Designing a minibinder against an IS200/IS605 family transposase

The target is an IS200/IS605 family transposase from Bacteroidales.

Target sequence: MSYTNLLYHIIFRTKDSLKTINLVNAPLLYNYIFGICRNKSCKLYRIGGVTDHIHIFAGLPPTLCVSDFVKLIKTESNKFMKNHRTEFPKFGGWGTGYCALTYSSRDREMIINYIKQQPEHHLGLGYADELRELLEENDVSYNLDYFDKD

Starting binder: QEEEEELEFLKDWLEFLQEMLEIVKKRKKKPSGSDDKEKKELENAIFMLQAWIEEQKAEIEEMERRLQ

A model of the two together, with the target as the first chain:
């Protein structure tokens, strides 16, 4: 019998970091993503974001690789928002790439609270600055020449 | 067992939807400018969130009946 608890903090941005996600209607997007997670046996612990990027904290089954999960979320949410132009009139697609960081169950509440607090503390903080901080905290190497490029 | 864990996640998601509803309600009480379009968007978002909350409550109640 195998036991897994595979917790991912996933972050990706809108195409070109354009501010195209309508925050009033973002809960519609979040509930749609919740449905995708249920259909794939993923446990969605928290989702949030701002106009130019999204944070997902989820537990994945061992049979679903993170790249396939992100591809699914991007593909289906892109269709959803483009089919709901009244609610998401400016959305033009997601950027290429993503950040995915793993955490232990001991960190779960910290990451949930981090995502919960994004709307209150995002004045002036851009995607690139937030991503750099997360990468450094998790010992992920990055090249400044390619940083925040799609 | 699996249904009990799923029930807990559904209850957590209900709480999330309720948090989102409160955020949108607060924004409605403090409209930025007098944009009638934004006011309609906020009213629509509240209506949709309230509908989803009721659907989620119904699902939770059905699952609770099955688990006794």
């Amino acid at each position: 019998m195998s036991y897994t608890n595979l917790l991912y903090h996933i972050i990706f941005r809108t195409k070109d970091s354009l501010k195209t996600i309508n925050l009033v209607n973002a809960p519609l997007l979040y509930n749609y993503i919740f449905g995708i997670c249920r259909n794939k046996s993923c446990k969605l612990y928290r989702i949030g974001g701002v106009t130019d990027h999204i944070h997902i904290f989820a537990g994945l089954p061992p049979t679903l690789c993170v790249s396939d999960f992100v591809k699914l979320i991007k593909t289906e949410s892109n269709k959803f928002m483009k089919n709901h132009r009244t609610e998401f009139p400016k959305f033009g697609g997601w950027g290429t790439g993503y950040c995915a960081l793993t955490y232990s169950s001991r960190d779960r509440e910290m990451i949930i609270n981090y995502i919960k607090q994004q709307p209150e503390h995002h004045l002036g903080l851009g995607y690139a600055d937030e991503l750099r901080e997360l990468l450094e905290e998790n010992d992920v190497s990055y090249n400044l020449d390619y940083f925040d490029k799609d | 067992q699996e249904e009990e864990e799923e029930l807990e996640f559904l209850k957590d998601w209900l709480e999330f939807l309720q948090e989102m509803l409160e955020i949108v309600k607060k924004r409605k009480k403090k409209p930025s400018g007098s944009d009638d379009k934004e006011k309609k968007e906020l009213e629509n978002a509240i209506f949709m969130l309230q509908a989803w909350i009721e659907e989620q409550k119904a699902e939770i109640e059905e699952m609770e009946r099955r688990l006794q």

Every structure and binding effect described here is a computed prediction, and none has been measured.

Does E6->D, in the binder's first helix, loosen its hold on the target?

Result: Yes, the predicted hold is reduced. E6 forms a salt bridge with target R38, while D6 loses it and only grazes target K43. Aspartate has the same charge but is one carbon shorter, so reach may be the problem in this model. Binder M48 picks up contact with target L28, but the starting design remains the reference, the best design so far and the one each new mutant is built on.

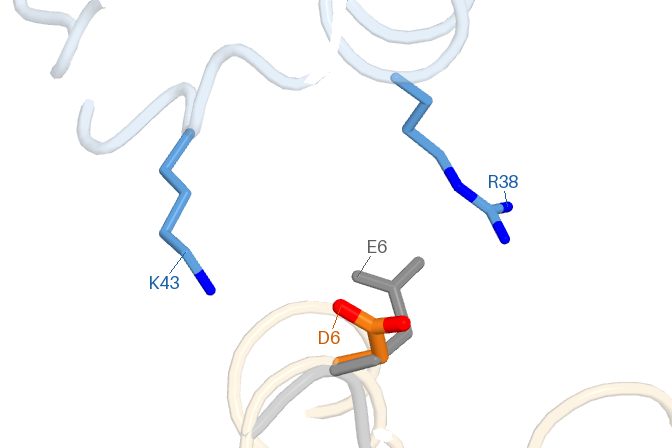
E6->D near target R38 and K43, with the old side chain in gray, the new one in orange and target residues in blue. These views use one predicted model apiece and draw its polar contacts as dashes; a bond that most other predictions lack is treated as absent in the text.

Which direction does binding move with M20->Q, in the first helix?

Result: Upward, in the prediction. Both side chains rest against target P27, so glutamine keeps the contact while adding a polar tip. Elsewhere, binder F9 shifts from target Y45 to F34 and L44. That adjustment may contribute, though the contacts at position 20 do not explain the gain. This mutant becomes the reference.

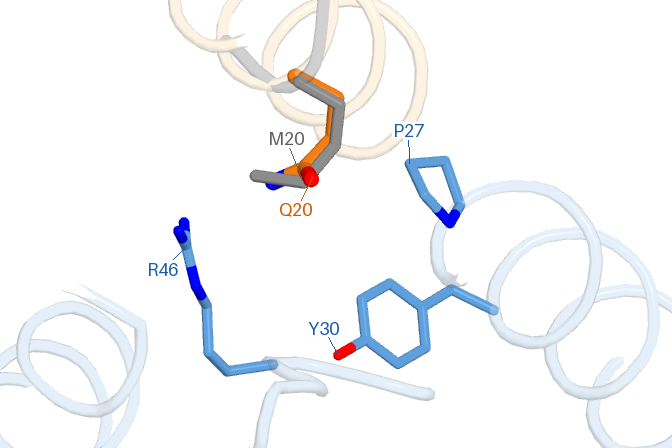
M20->Q with target P27, Y30 and R46.

What does E59->N, in the second helix, do to binding?

Result: It weakens predicted binding. Like E6, E59 makes a salt bridge with target R38. The shorter, neutral asparagine has no lasting contact with the target, and losing the charge pair is the likely cost. E59 stays.

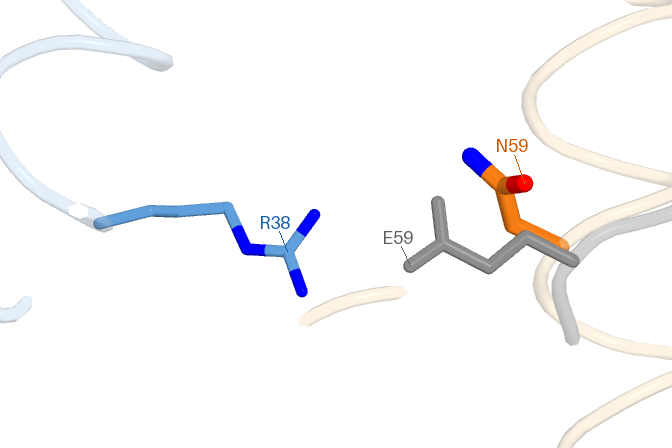
E59->N with target R38.

Would F9->Q, in the first helix, be a gain or a loss?

Result: A predicted gain. F9 lies against target F34, K43 and L44, whereas Q9 keeps only K43, and binder L10 now packs against F34. A polar side chain may suit the spot beside the lysine while leaving the hydrophobic contact to leucine. The new reference carries both Q9 and Q20.

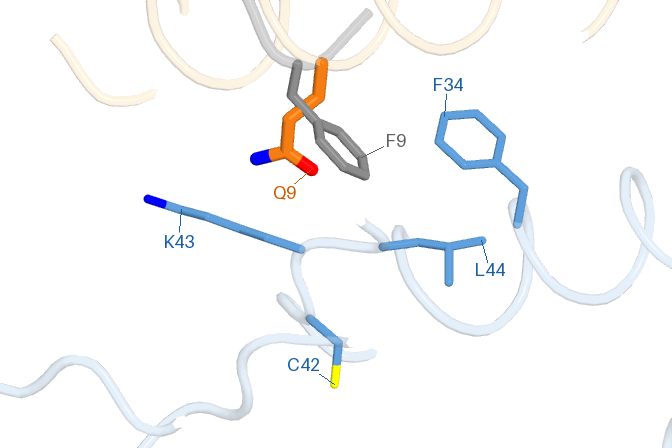
F9->Q with target F34, C42, K43 and L44.

Does M48->H, in the second helix, reduce affinity?

Result: No, predicted affinity seems steady. M48 packs against target L28, which the more polar histidine only brushes. This contact appears to contribute little, and the reference keeps methionine.

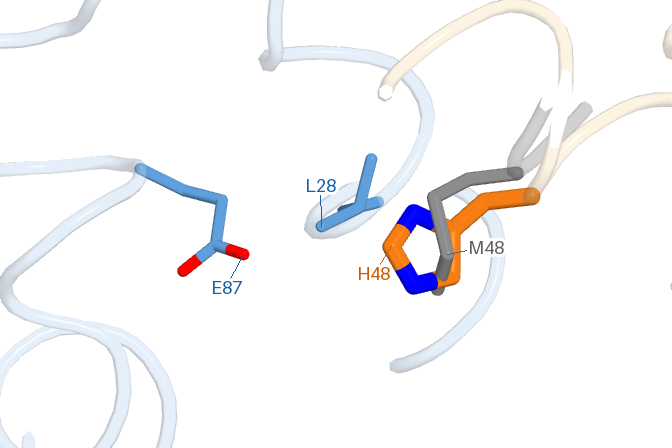
M48->H with target L28 and E87.

Does L17->F, in the first helix, weaken the binder's grip?

Result: Yes, the predicted grip is much weaker. L17 sits against target N31, and phenylalanine extends to P27 and Y30 as well. The added contacts do not account for the drop, but a rigid ring may be too bulky here and disturb how the helix sits. L17 stays.

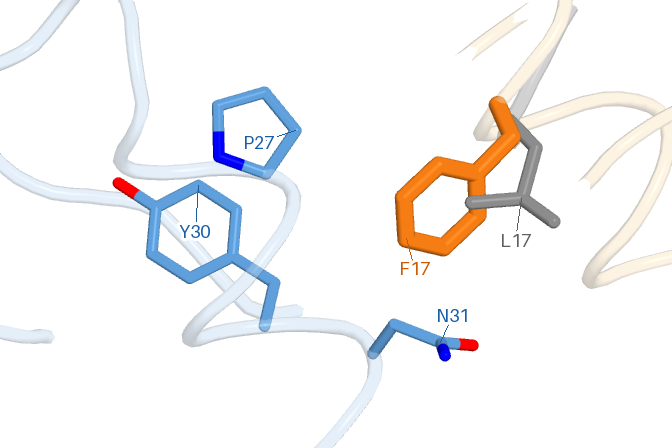
L17->F with target P27, Y30 and N31.

Which way does binding move with N44->R, in the second helix?

Result: Nowhere; the prediction stays about flat. N44 has no consistent target contact, and the longer arginine just reaches target T86. Binder E41 also gains packing against target V24 and a hydrogen bond to N25, with no evident benefit. The mutation is not kept.

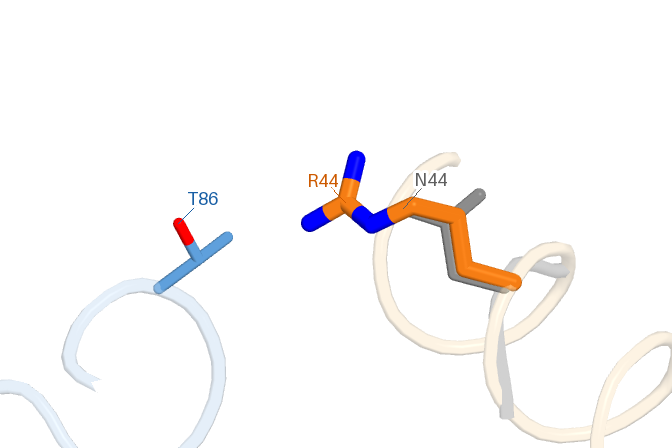
N44->R with target T86.

What does K37->D, in the second helix, do to binding?

Result: Nothing notable; predicted binding holds steady. Neither side chain engages the target, which probably explains why reversing the charge is tolerated. Binder E41 again meets target V24 and N25, and the reference is unchanged.

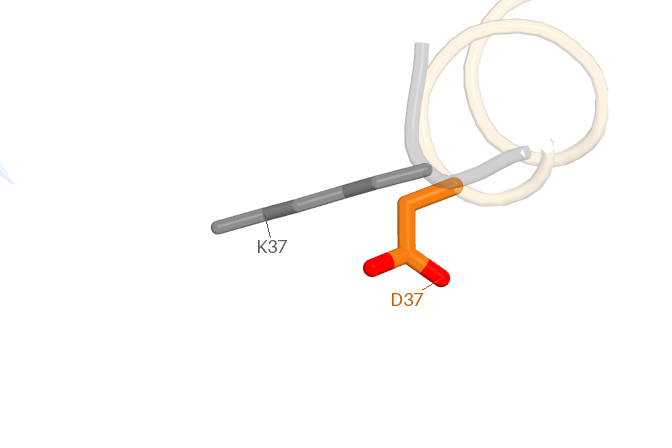
K37->D, with no target residue close enough to draw.

Would E6->D be a gain or a loss now that the reference carries Q9 and Q20?

Result: Neither, by the prediction. This time D6 preserves the salt bridge to target R38, although binder M48 loses contact with target L28. Together, the two aspartate mutants suggest that the bridge is what matters, and that the shorter side chain makes it less reliably. E6 stays.

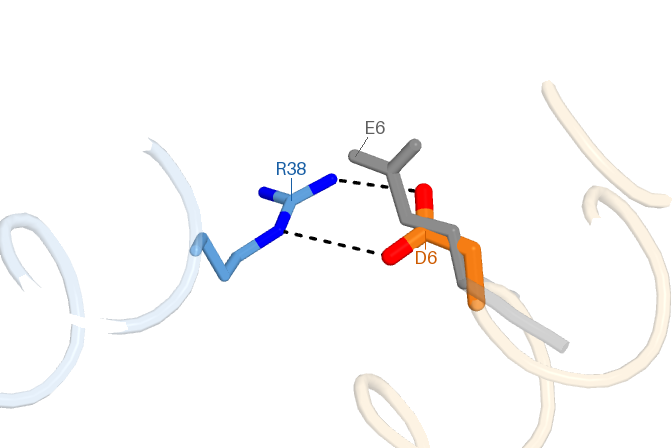
E6->D with target R38.

Does E3->L, near the start of the first helix, reduce affinity?

Result: No, computed affinity seems steady. Neither residue makes a stable target contact, so leucine has no apparent partner for its hydrophobic side chain. Binder E41 once more reaches target V24 and N25. Since these contacts follow such unrelated mutations, they may reflect small variations in the model. E3 stays.

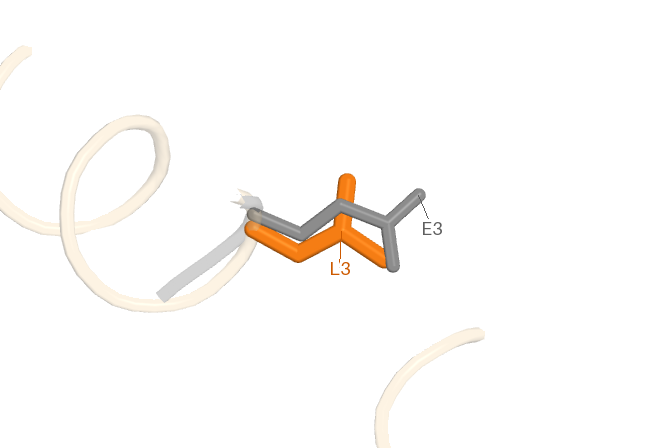
E3->L, with no target residue near enough to show.

Does W13->R, in the first helix, loosen the hold?

Result: Yes, the modelled hold is reduced. W13 packs against target Y30, N31, F34, L44 and I47 and hydrogen-bonds to N31. Arginine still touches F34 and hydrogen-bonds to N31, including its backbone, but gives up the remaining packing and brings a positive charge close to target R38. Target F34 also trades binder L10 for F16. Lost hydrophobic coverage and charge repulsion are both plausible costs, and W13 stays.

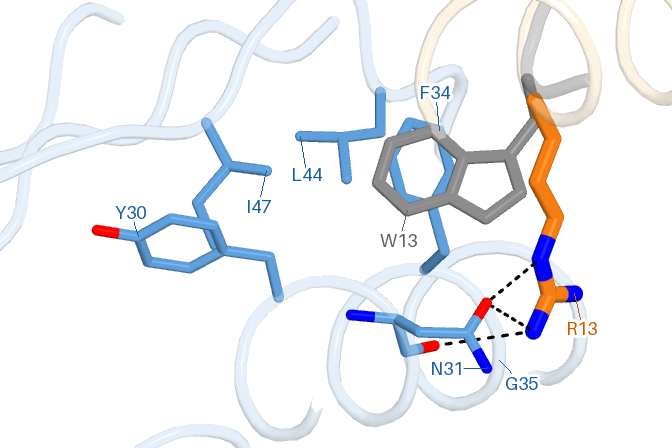
W13->R with target Y30, N31, F34, G35, L44 and I47.

Which direction does binding move with Q20->E + Q56->S, one mutation in each helix?

Result: Downward, in the prediction. E20 rests on target P27 as glutamine does, but adds a negative charge. S56 loses the light touch that Q56 has on target F34. Either could be responsible, and neither is tested alone. Both glutamines stay.

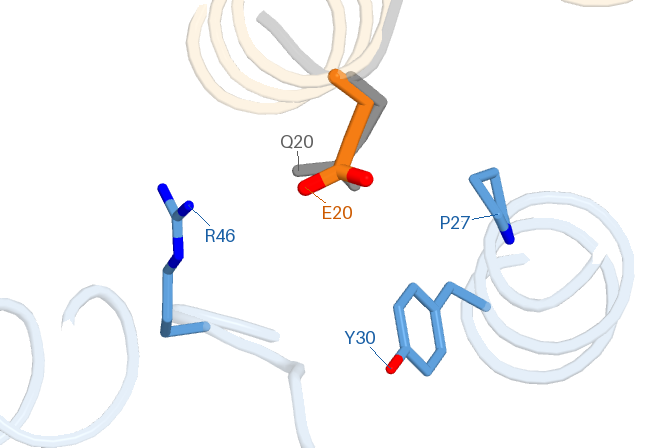
Q20->E with target P27, Y30 and R46.

What does L42->I + W52->F, both in the second helix, do to binding?

Result: It strengthens predicted binding. Isoleucine keeps leucine's contact with target V24. W52 packs against target N31 in the reference, while the smaller F52 meets both L28 and N31. Binder R27 also gains contact with V24, and binder E41 a hydrogen bond to target N25. The helix may be settling more snugly, but neither mutation can take the credit alone. Both enter the reference.

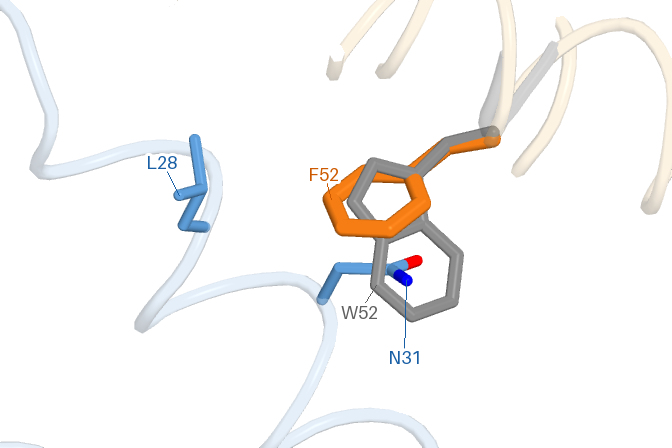
W52->F with target L28 and N31.

Would D36->K, in the second helix, be a gain or a loss?

Result: Neither one is predicted. Both side chains lack steady target contacts, so this charge reversal appears to fall outside the interface. D36 stays.

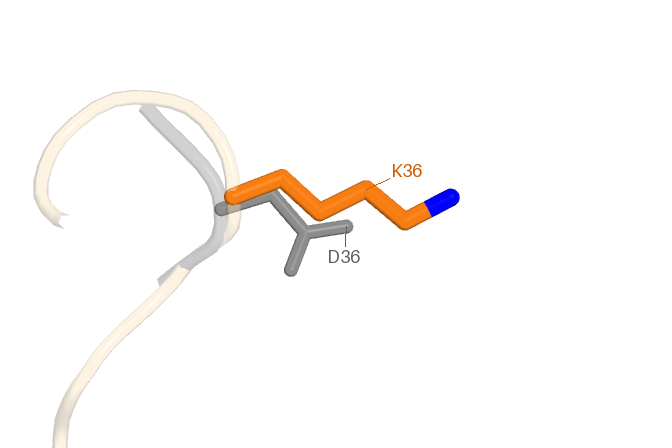
D36->K, with no target residue within drawing range.

Does E38->Y + M48->H, both in the second helix, reduce affinity?

Result: No, predicted affinity is about the same. Binder E38 has no regular target partner, while tyrosine reaches target V24. H48 packs against target L28 as methionine does, and binder E41 loses its hydrogen bond to target N25. The changes may be minor or may cancel out, and neither mutation is kept.

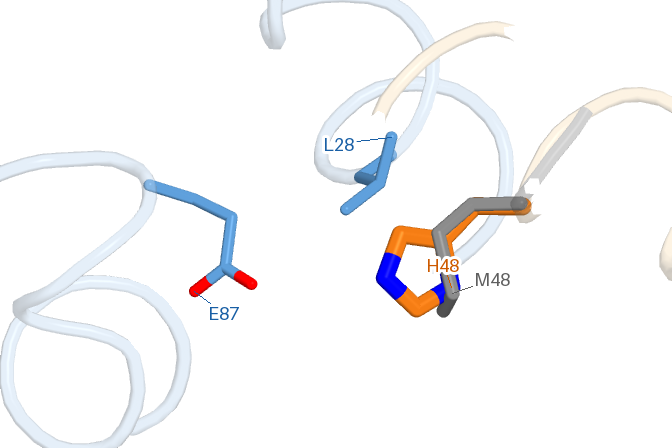
M48->H with target L28 and E87.

Does N44->R loosen the hold with I42 and F52 in place?

Result: No, the predicted hold is essentially unaffected. N44 now skims target E87, and arginine skims both T86 and E87. Despite the opposite charges, no salt bridge appears, and the reference keeps N44.

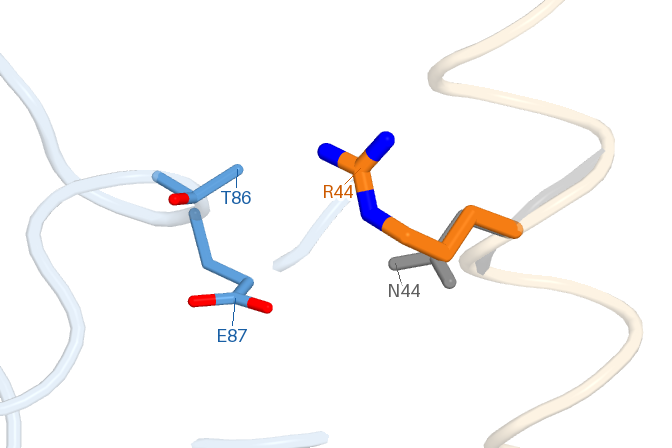
N44->R with target T86 and E87.

Which way does binding move with Q1->N + M48->H, at the binder's N-terminus and in its second helix?

Result: It stays about level in the prediction. Position 1 has no settled target contact with either amide, and H48 again takes methionine's place against target L28. That spot seems to accept either side chain. The reference is unchanged.

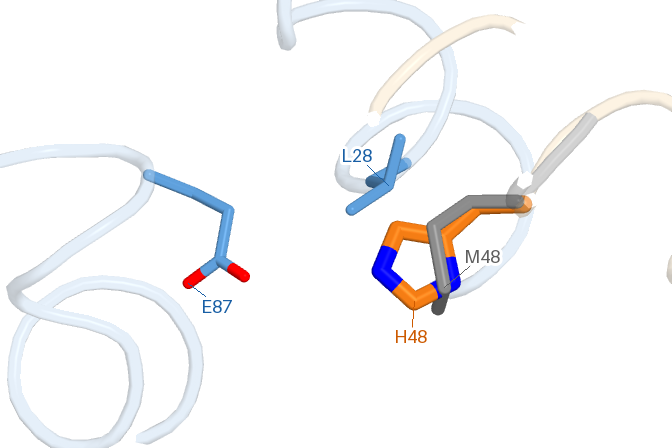
M48->H with target L28 and E87.

What does E41->A + M48->H, both in the second helix, do to binding?

Result: Very little, according to the prediction. E41 hydrogen-bonds to target N22 and N25 and packs against V24, while alanine only glances off V24 and N25. H48 stays on target L28. Because histidine makes little difference in the other mutants, the E41 hydrogen bonds look dispensable, perhaps because water serves these polar groups equally well. Neither mutation is kept.

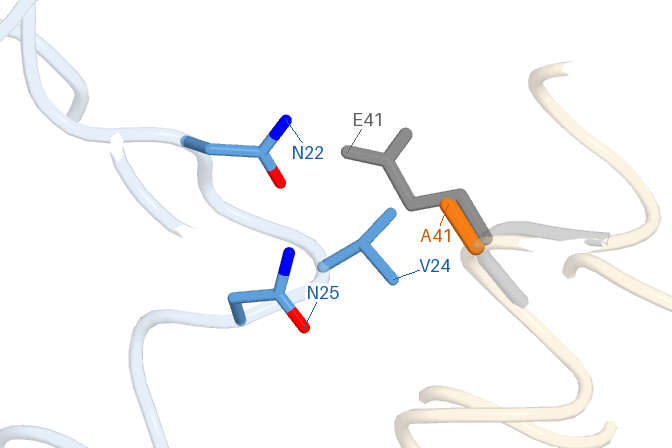
E41->A with target N22, V24 and N25.

Would F16->D, in the first helix, be a gain or a loss?

Result: A large predicted loss. F16 packs against target Y30, R46 and I47. Aspartate replaces all of that with a salt bridge to R46, which appears to be poor compensation for the ring's broad nonpolar surface. F16 stays.

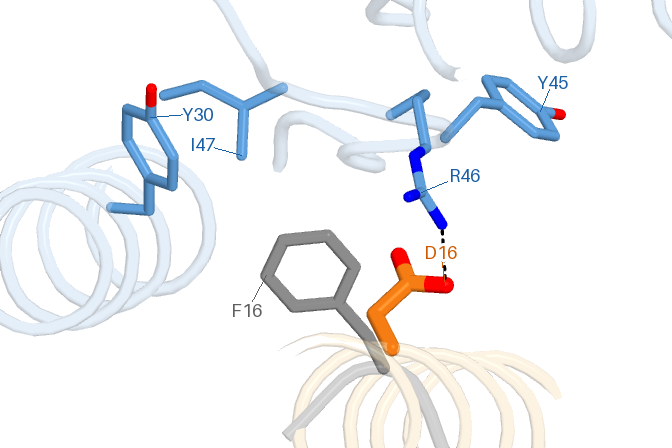
F16->D with target Y30, Y45, R46 and I47.

The best design overall carries F9->Q + M20->Q + L42->I + W52->F. It is predicted to bind far better than the starting design, and its interface is modelled with confidence.

Final binder: QEEEEELEQLKDWLEFLQEQLEIVKKRKKKPSGSDDKEKKEIENAIFMLQAFIEEQKAEIEEMERRLQ

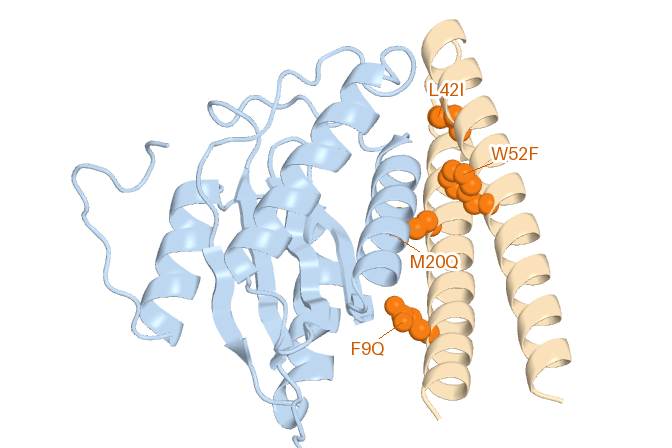
The whole final complex, with the target in pale blue, the binder in pale orange and the side chains that differ from the start as orange spheres.

For this target, the predictions favor an aromatic core on the binder's first helix. W13 and F16 cover the target surface formed by Y30, F34, L44 and I47, with binder L10 alongside on F34. Beside target N31, binder position 17 does much better with leucine than with phenylalanine. Neutral, polar glutamines suit binder positions 9 and 20, against target K43 and P27.

Around that core, the predictions favor acidic side chains long enough to reach target R38, supplied by binder E6 and E59. Binder E19 also pairs with target R46, though its contribution is untested. On the second helix, hydrophobic I42 and F52 are favored as a pair, meeting target V24, L28 and N31.

The changes to avoid, by these predictions, are charged replacements for binder W13 or F16, extra bulk at 17, loss of either bridge to target R38, and the combination Q20->E + Q56->S. Binder positions 1, 3, 36, 37, 38, 41, 44 and 48 tolerate the substitutions tried, and additional contacts from that group bring no predicted gain.